# Editing a minibinder against an Hsp90 activator homologue

A valine stands out in one loop of the target, a nonpolar side chain among aspartate, lysine and glutamate neighbors. The target is the Activator of Hsp90 ATPase homologue 1/2-like C-terminal domain-containing protein from an Actinomycetes bacterium, and its partner is a 64-residue minibinder. Every structure and outcome here comes from prediction, and none from experiment.

Target sequence: MANDNWVGFAKSPKPDPNLSRLRVEASFDFLLAAEQVFQIVTSAQGLSSWLHKTEKTEVRTSGKIKFLDVAKEFERAVFSLVDIGRRVVINSEIFGEVEISFDKKQQRLDATFTKMVLDADRQELEELFHKCLDDLKTRVGAKS

Starting binder: SEEELRELRQLKIKLRKYQLKQQIKGENDFSFEDADDPEIREAFKRYEELKKKYGAKGLFSYEN

Backbone model:
Amino acid sequence: MANDNWVGFAKSPKPDPNLSRLRVEASFDFLLAAEQVFQIVTSAQGLSSWLHKTEKTEVRTSGKIKFLDVAKEFERAVFSLVDIGRRVVINSEIFGEVEISFDKKQQRLDATFTKMVLDADRQELEELFHKCLDDLKTRVGAKS
Amino acid sequence: SEEELRELRQLKIKLRKYQLKQQIKGENDFSFEDADDPEIREAFKRYEELKKKYGAKGLFSYEN
Repeated sequence: MANDNWVGFAKSPKPDPNLSRLRVEASFDFLLAAEQVFQIVTSAQGLSSWLHKTEKTEVRTSGKIKFLDVAKEFERAVFSLVDIGRRVVINSEIFGEVEISFDKKQQRLDATFTKMVLDADRQELEELFHKCLDDLKTRVGAKS
Repeated sequence: SEEELRELRQLKIKLRKYQLKQQIKGENDFSFEDADDPEIREAFKRYEELKKKYGAKGLFSYEN
């Protein structure tokens, strides 16, 4: 059974000593215009296509993201950083920290998931993060 | 009670984990009520019961 170690808030007792960092990265070229890539990583429709079902976003630093969670509740998430057309950082309970950087000239995108996870959850979250990155790669029309 | 609030939190974690497993499979529009796993169907039924009793606020540990 999973517990509440999806990071963001620790219980009063010390955190589980089996909590460790999971980091999943990908780097790939994109075919779309950088402006379209920015929409894919910031808009509700864009995020829904690769990361998680998203109802609404406020596209600005400290802006809120409303993910659809269990029983159609909303997961609290925020843009920690929005650098228009260049870089976006999302912090969420489900995915931890998600960083997307892209360069118009090189048409290259770098993506990283970083989350503190329990050993018991590590494999499943790693699979989820890889799935999300594969979907992102497909969505932006990555070059080989 | 504290026990029921703990149960509510554990049920949400269990259901979210199942939801994410369906997302990995590409199944984003599934229904908990119709889940193939009877344990998940029972967990959802209990979750909805407790959520009705305690509301969403009982799920967050840092309510302002």

At the start, the binder's first helix touches that valine, Val70, and reaches the target helix bearing Asp121, Glu124 and Leu128. Its second helix meets target Ala71 and Glu73. Each trial edits the parent, the best binder so far, and is compared with it.

1. What does p.Lys21Arg + p.Phe44Tyr, a conservative edit in each helix, do? The pair is computed to be favorable and gives the new parent. Arg21 keeps the lysine's packing and salt bridge with target Glu124, and Tyr44 rests on target Ala71 as phenylalanine does. The pose shifts, but these unchanged contacts neither explain the gain nor assign it to one edit.

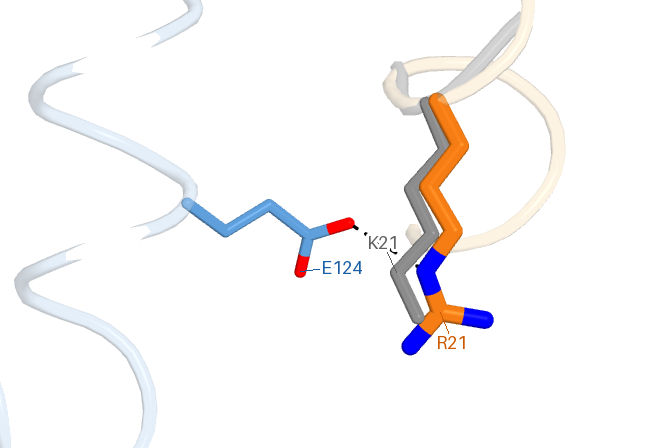
The p.Lys21Arg edit, with the old side chain in gray, the new one in orange and target Glu124 in blue. These views use one predicted model apiece and draw its polar contacts as dashes; the description keeps to bonds found in a majority of the models.

2. How does p.Lys17Ala + p.Glu63Lys, in the first helix and the tail, fare? It ranks far lower, and the parent stays. Binder Lys17 and Glu63 form salt bridges with target Asp121 and Arg76, respectively, whereas the variant cannot be placed reliably. Removing one charge and reversing the other plausibly costs both pairings.

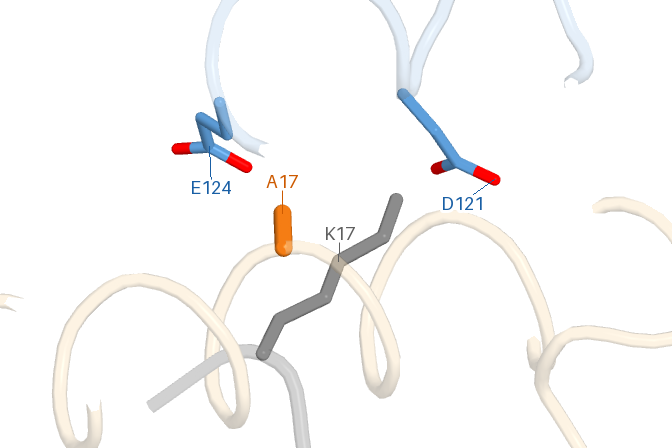
The p.Lys17Ala edit beside target Asp121 and Glu124.

3. What follows from p.Tyr62Glu, an acid in place of a ring in the tail? The edit is predicted to be neutral and is not kept. Tyr62 lies against target Phe74, while glutamate finds no lasting partner, suggesting that the aromatic contact adds little in this pose.

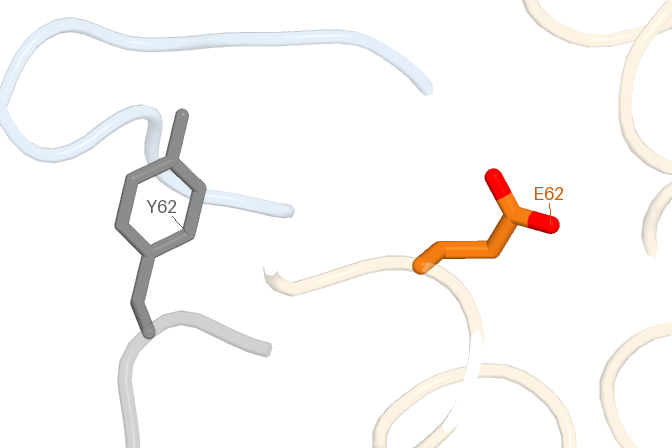
The p.Tyr62Glu edit, with the old binder laid onto the new pose and no target residue near enough to draw.

4. And if the tail takes p.Tyr62Lys + p.Glu63Asp? The design ranks about level with the parent, which remains. Lys62 also gives up target Phe74, and the shorter Asp63 only grazes target Arg76 instead of forming a salt bridge. Neither tail contact appears essential.

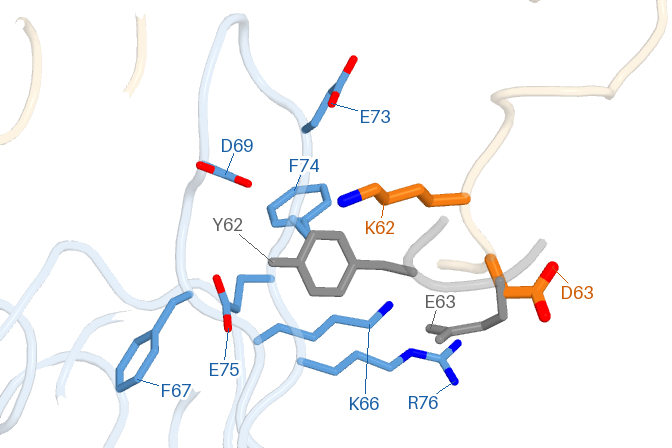
The p.Tyr62Lys + p.Glu63Asp edits near target residues including Glu73, Phe74 and Arg76.

5. What happens when p.Gln19Phe + p.Gln23Met makes two first-helix positions nonpolar? By the model, this design is far more likely to bind, and it becomes the parent. Gln19 only brushes target His52 and the Val70 loop, whereas Phe19 packs against target Val70 and Ile94. Met23 gives up the glutamine's hydrogen bonds to target His52 and the target Leu51 backbone, and nestles against target His52, Phe95 and Leu128. Covering this largely nonpolar patch probably drives the gain, though neither edit is tested alone. The binder also adopts a different pose, so several of its other residues change partners.

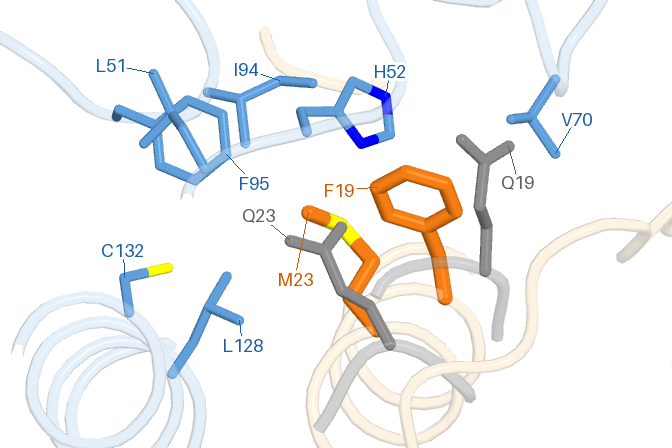
The p.Gln19Phe + p.Gln23Met edits among target His52, Val70, Ile94, Phe95 and Leu128.

6. Does p.Tyr62Met in the tail matter in this pose? Its computed effect is neutral, so the parent is unchanged. Tyr62 now touches target Leu19, Val117 and Leu118 and hydrogen-bonds to target Asp121. Methionine retains just the leucine contacts, so the ring and hydroxyl seem dispensable.

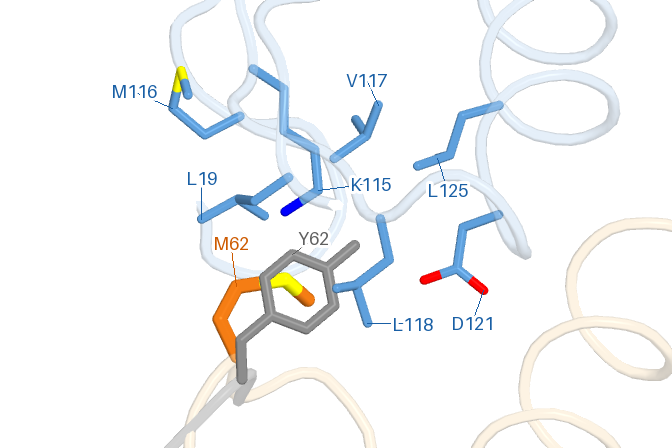
The p.Tyr62Met edit with target Leu19, Val117, Leu118 and Asp121.

7. What is the effect of p.Leu59Asn, earlier in the tail? It is predicted to be strongly deleterious and is dropped. The backbone of Leu59 hydrogen-bonds to target Glu73, but Asn59 holds no stable contact. The pose shifts, separating binder Phe60 from target Ile94 and binder Phe30 from target Val70. Since asparagine has the same backbone groups, the leucine side chain may serve to position the tail.

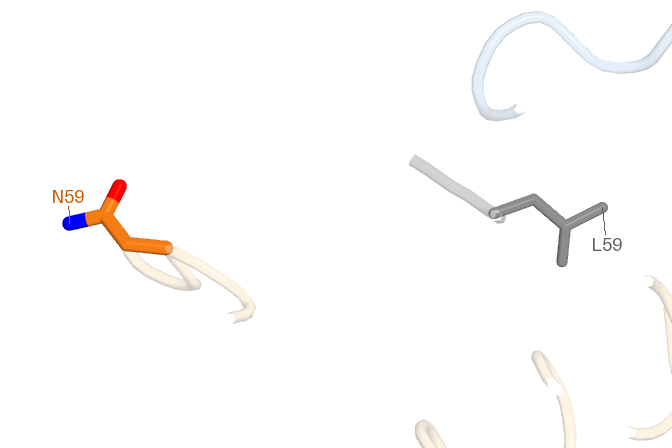
The p.Leu59Asn edit, with the old binder overlaid on the new pose and no target residue within drawing range.

8. How does the first helix take p.Arg16Gln + p.Ile24Phe? The pair is computed to be highly unfavorable, leaving the parent in place. Arg16 forms a salt bridge with target Asp121, and Ile24 fits against target Glu124, Glu127 and Leu128. The variant has no dependable pose; lost charge, added bulk or both could be responsible.

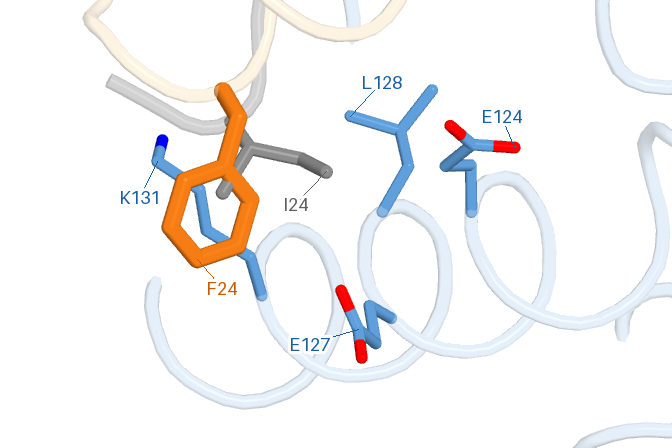
The p.Ile24Phe edit facing target Glu124, Glu127, Leu128 and Lys131.

9. What does p.Phe32Pro do in the loop between the helices? The ranking hardly moves, and the edit is not adopted. Phe32 leans on target Ala71, which proline only skims. Binder Phe19 meanwhile trades target Ile94 for Ala71. A large ring at binder position 32 appears unnecessary.

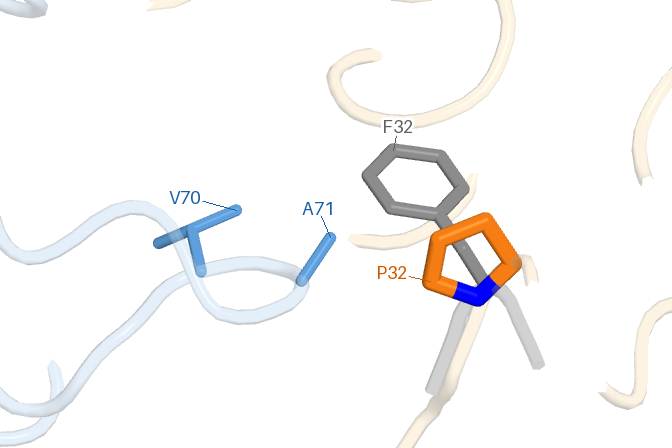
The p.Phe32Pro edit next to target Val70 and Ala71.

10. What about polar residues in both loop and tail, p.Phe32Gln + p.Leu59Glu? This variant ranks far lower and is set aside. The pose shifts, with Gln32 losing the packing on target Ala71 and Glu59 the backbone hydrogen bond to target Glu73. Trials 7 and 9 point toward the loss of Leu59 as the cause, although glutamine may contribute.

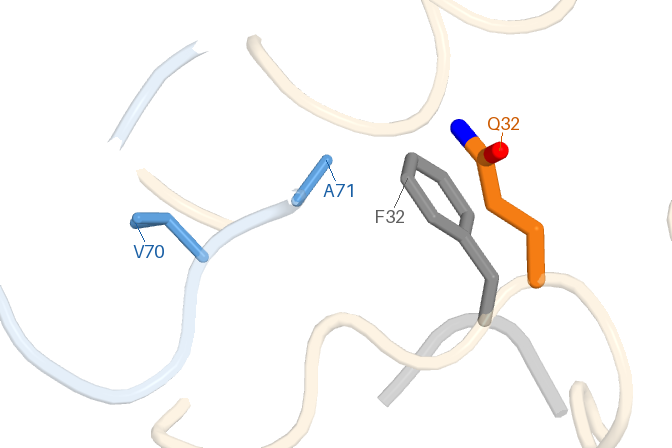
The p.Phe32Gln edit next to target Val70 and Ala71.

11. Does a swap of isomers in the first helix, p.Ile24Leu, register? It makes binding less likely, by the model, so isoleucine stays. Leucine still meets target Glu127 and Leu128 but loses Glu124, and binder Glu48 comes close to the like-charged target Glu73. With size unchanged, the position of the side chain's branch seems to matter.

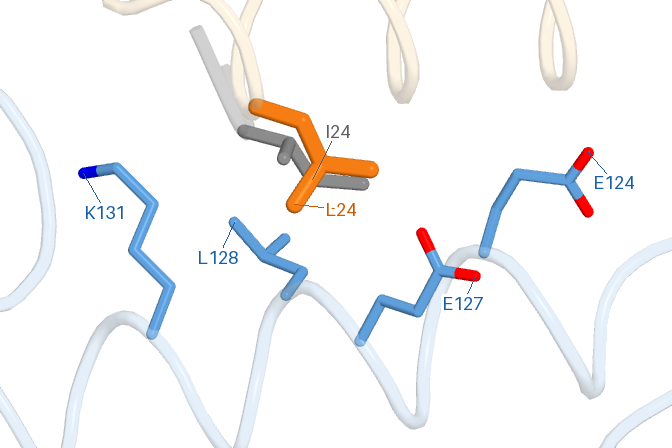
The p.Ile24Leu edit facing target Glu124, Glu127, Leu128 and Lys131.

12. What comes of shortening a first-helix side chain with p.Ile13Val? The prediction is neutral, and the parent stands. Ile13 sits against target Ala120, which valine scarcely reaches, while binder Lys17 gains a salt bridge to target Glu124. Either the lost packing is minor or the new pairing offsets it.

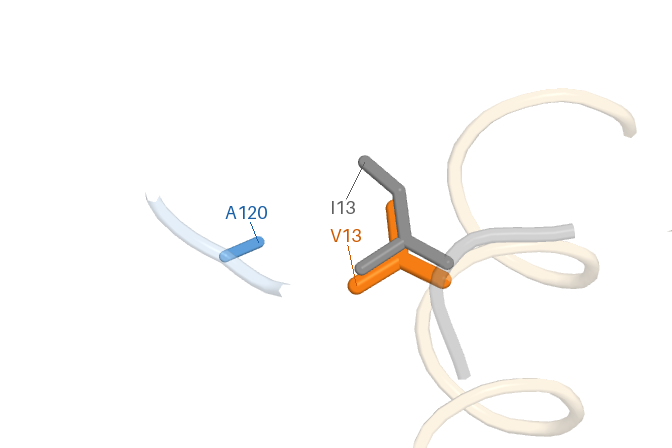
The p.Ile13Val edit beside target Ala120.

13. How does p.Leu20Asp + p.Phe32Tyr, in the first helix and the following loop, compare? It is computed to be very unfavorable and is discarded. In the parent, Leu20 lies on target Glu124 and Leu125, and Phe32 on target Ala71; the variant yields no trustworthy placement. Aspartate is the likelier cause, since it would put negative charge against a glutamate and a leucine, but it is not tested alone.

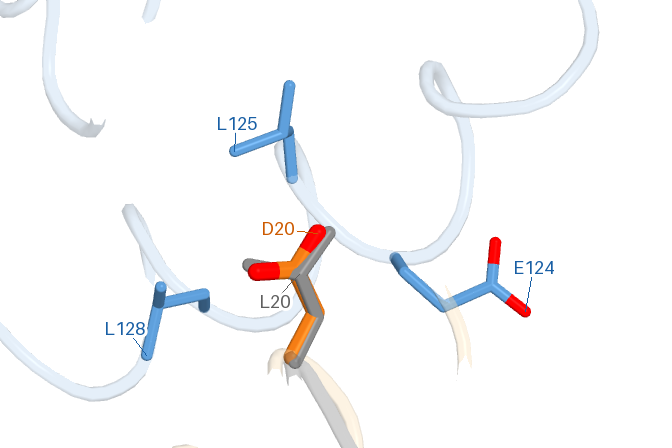
The p.Leu20Asp edit, laid onto the earlier pose, with target Glu124, Leu125 and Leu128.

14. Where does p.Gly26Gln + p.Tyr47Asn, in the connecting loop and second helix, rank? It comes out about even with the parent and is not carried forward. Gln26 packs against target Lys131, which glycine hardly touches, while Asn47 loses the tyrosine's hydrogen bond to target Glu73. In the shifted pose, binder Lys51 loses its salt bridge to that glutamate and binder Met23 leaves target His52 and Phe95, but binder Phe19 gains target Ala71 and Glu73. Gains and losses may cancel.

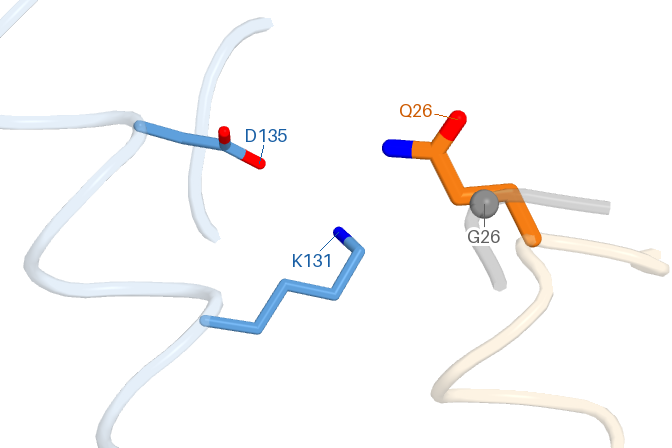
The p.Gly26Gln edit near target Lys131 and Asp135.

15. What if p.Tyr47Ile + p.Phe60Thr replaces rings in the second helix and tail? The model makes this design much less likely to bind, and the parent is retained. Tyr47 hydrogen-bonds to target Glu73 and Phe60 covers target Glu93 and Ile94, but neither replacement keeps a steady contact, and the pose moves. Because trial 14 tolerates losing Tyr47, Phe60 is probably the greater loss.

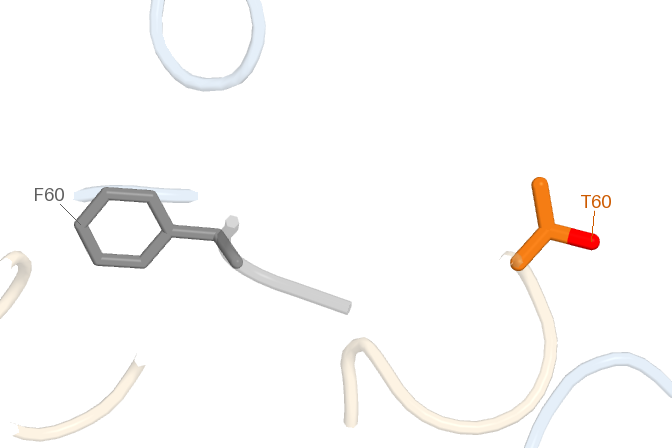
The p.Phe60Thr edit, with the old binder laid onto the new pose and no target residue close enough to show.

16. What results from p.Ile24Phe + p.Phe60Lys, in the first helix and tail? The combination is predicted to be strongly deleterious and is not kept. Ile24 normally meets the target helix around Leu128, and Phe60 meets target Glu93 and Ile94; with both replaced, no reliable pose emerges. Crowding and lost nonpolar cover would fit trials 8 and 15, but the two effects cannot be separated.

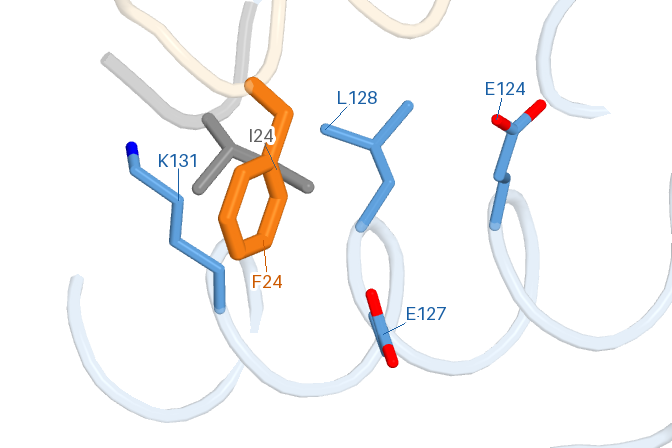
The p.Ile24Phe edit with target Glu124, Glu127, Leu128 and Lys131.

17. How do tyrosines in the first helix and tail, p.Met23Tyr + p.Phe60Tyr, perform? They rank far below the parent, which stays. Tyr23 keeps target His52, Phe95 and Leu128 and adds a hydrogen bond to the histidine, while Tyr60 keeps target Glu93 and Ile94 and adds Glu73. Binder Phe30 loses target Val70, but the contacts hardly explain so large a drop. Extra bulk or partly buried hydroxyls may be costly.

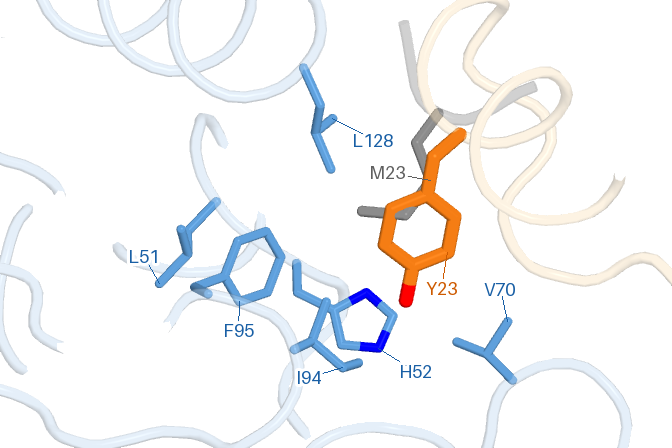
The p.Met23Tyr edit among target His52, Ile94, Phe95 and Leu128.

18. What does one added methyl group, p.Ser31Thr, do in the connecting loop? It is predicted to be beneficial, and the variant becomes the parent. Ser31 has no persistent partner, whereas Thr31 packs against target Leu68 and Val70. Binder Phe32 also gains a backbone-to-backbone hydrogen bond with that valine. The branched side chain plausibly adds nonpolar contact while aligning the two loops.

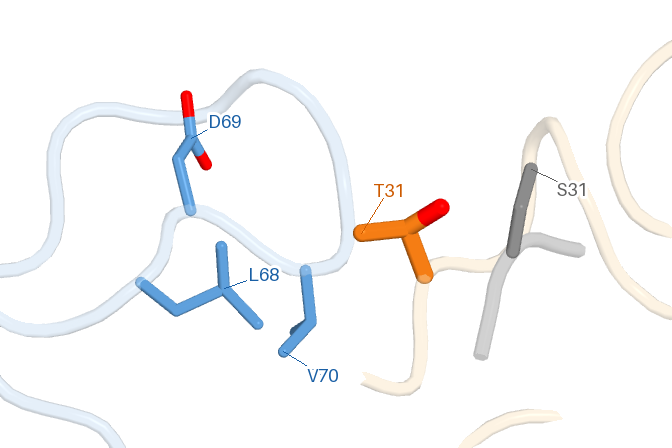
The p.Ser31Thr edit beside target Leu68, Asp69 and Val70.

19. What happens with nonpolar residues in the loop and second helix, p.Asn28Ile + p.Lys51Leu? The pair is computed to be unfavorable and is left out. Ile28 exchanges a hydrogen bond to the backbone of target Ser48 for packing on target Lys53. Binder Leu51 loses the lysine's packing and salt bridge with target Glu73, and binder Thr31 comes away from target Leu68 and Val70. Either polar contact may help hold the binder in position.

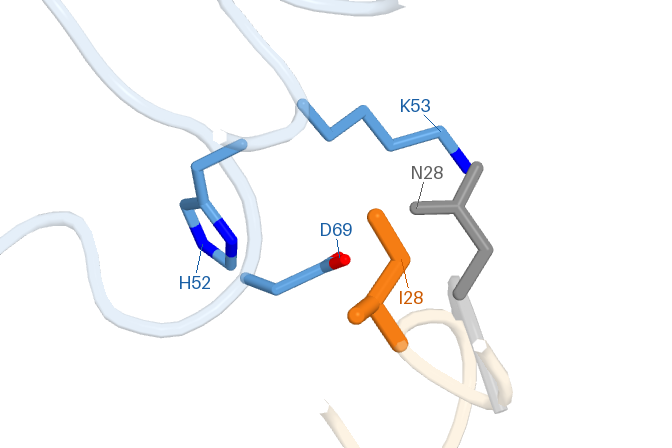
The p.Asn28Ile edit, with the old binder laid onto the new pose, near target His52, Lys53 and Asp69.

The best design overall is that of trial 18, which carries p.Gln19Phe + p.Lys21Arg + p.Gln23Met + p.Ser31Thr + p.Phe44Tyr. It ranks far higher than the start, and its interface is predicted with confidence.

Final binder: SEEELRELRQLKIKLRKYFLRQMIKGENDFTFEDADDPEIREAYKRYEELKKKYGAKGLFSYEN

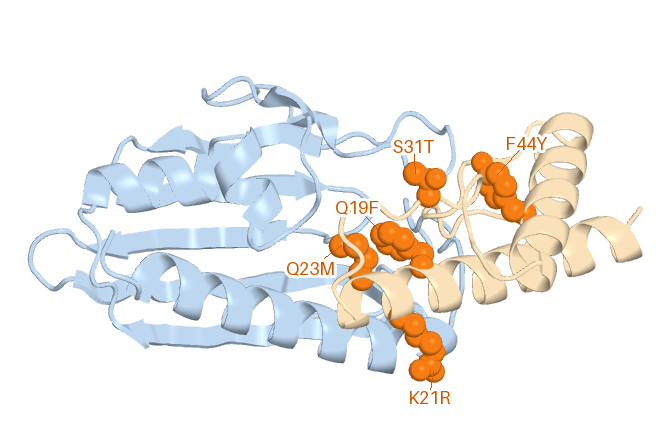
The final complex, with the target in pale blue, the binder in pale orange and side chains that differ from the start as orange spheres.

Against this target, the predictions favor a nonpolar face on the binder's first helix. Binder Phe19 and Met23 together cover target His52, Val70, Ile94, Phe95 and Leu128, while binder Leu20 and Ile24 lie along the target helix, with isoleucine preferred to leucine at 24. Beside them, the binder's positive Arg16, Lys17 and Arg21 pair with target Asp121 or Glu124.

Around the target's Val70 loop, the favored design has a small branched threonine at binder position 31 and a backbone hydrogen bond from position 32. Binder Tyr44 hydrogen-bonds to the backbone of target Ala71, and binder Lys51 pairs with target Glu73. In the tail, the predictions favor keeping the nonpolar Leu59 and Phe60. Binder position 62 accepts varied side chains, and valine at 13 and proline at 32 are neutral where tried.

The predictions argue against polar residues at binder position 59. On the evidence of paired edits only, they also disfavor an acid at 20, a ring at 24, threonine or lysine at 60, tyrosines at both 23 and 60, neutralizing Arg16 or Lys17, and trading the polar contacts of Asn28 and Lys51 for nonpolar side chains.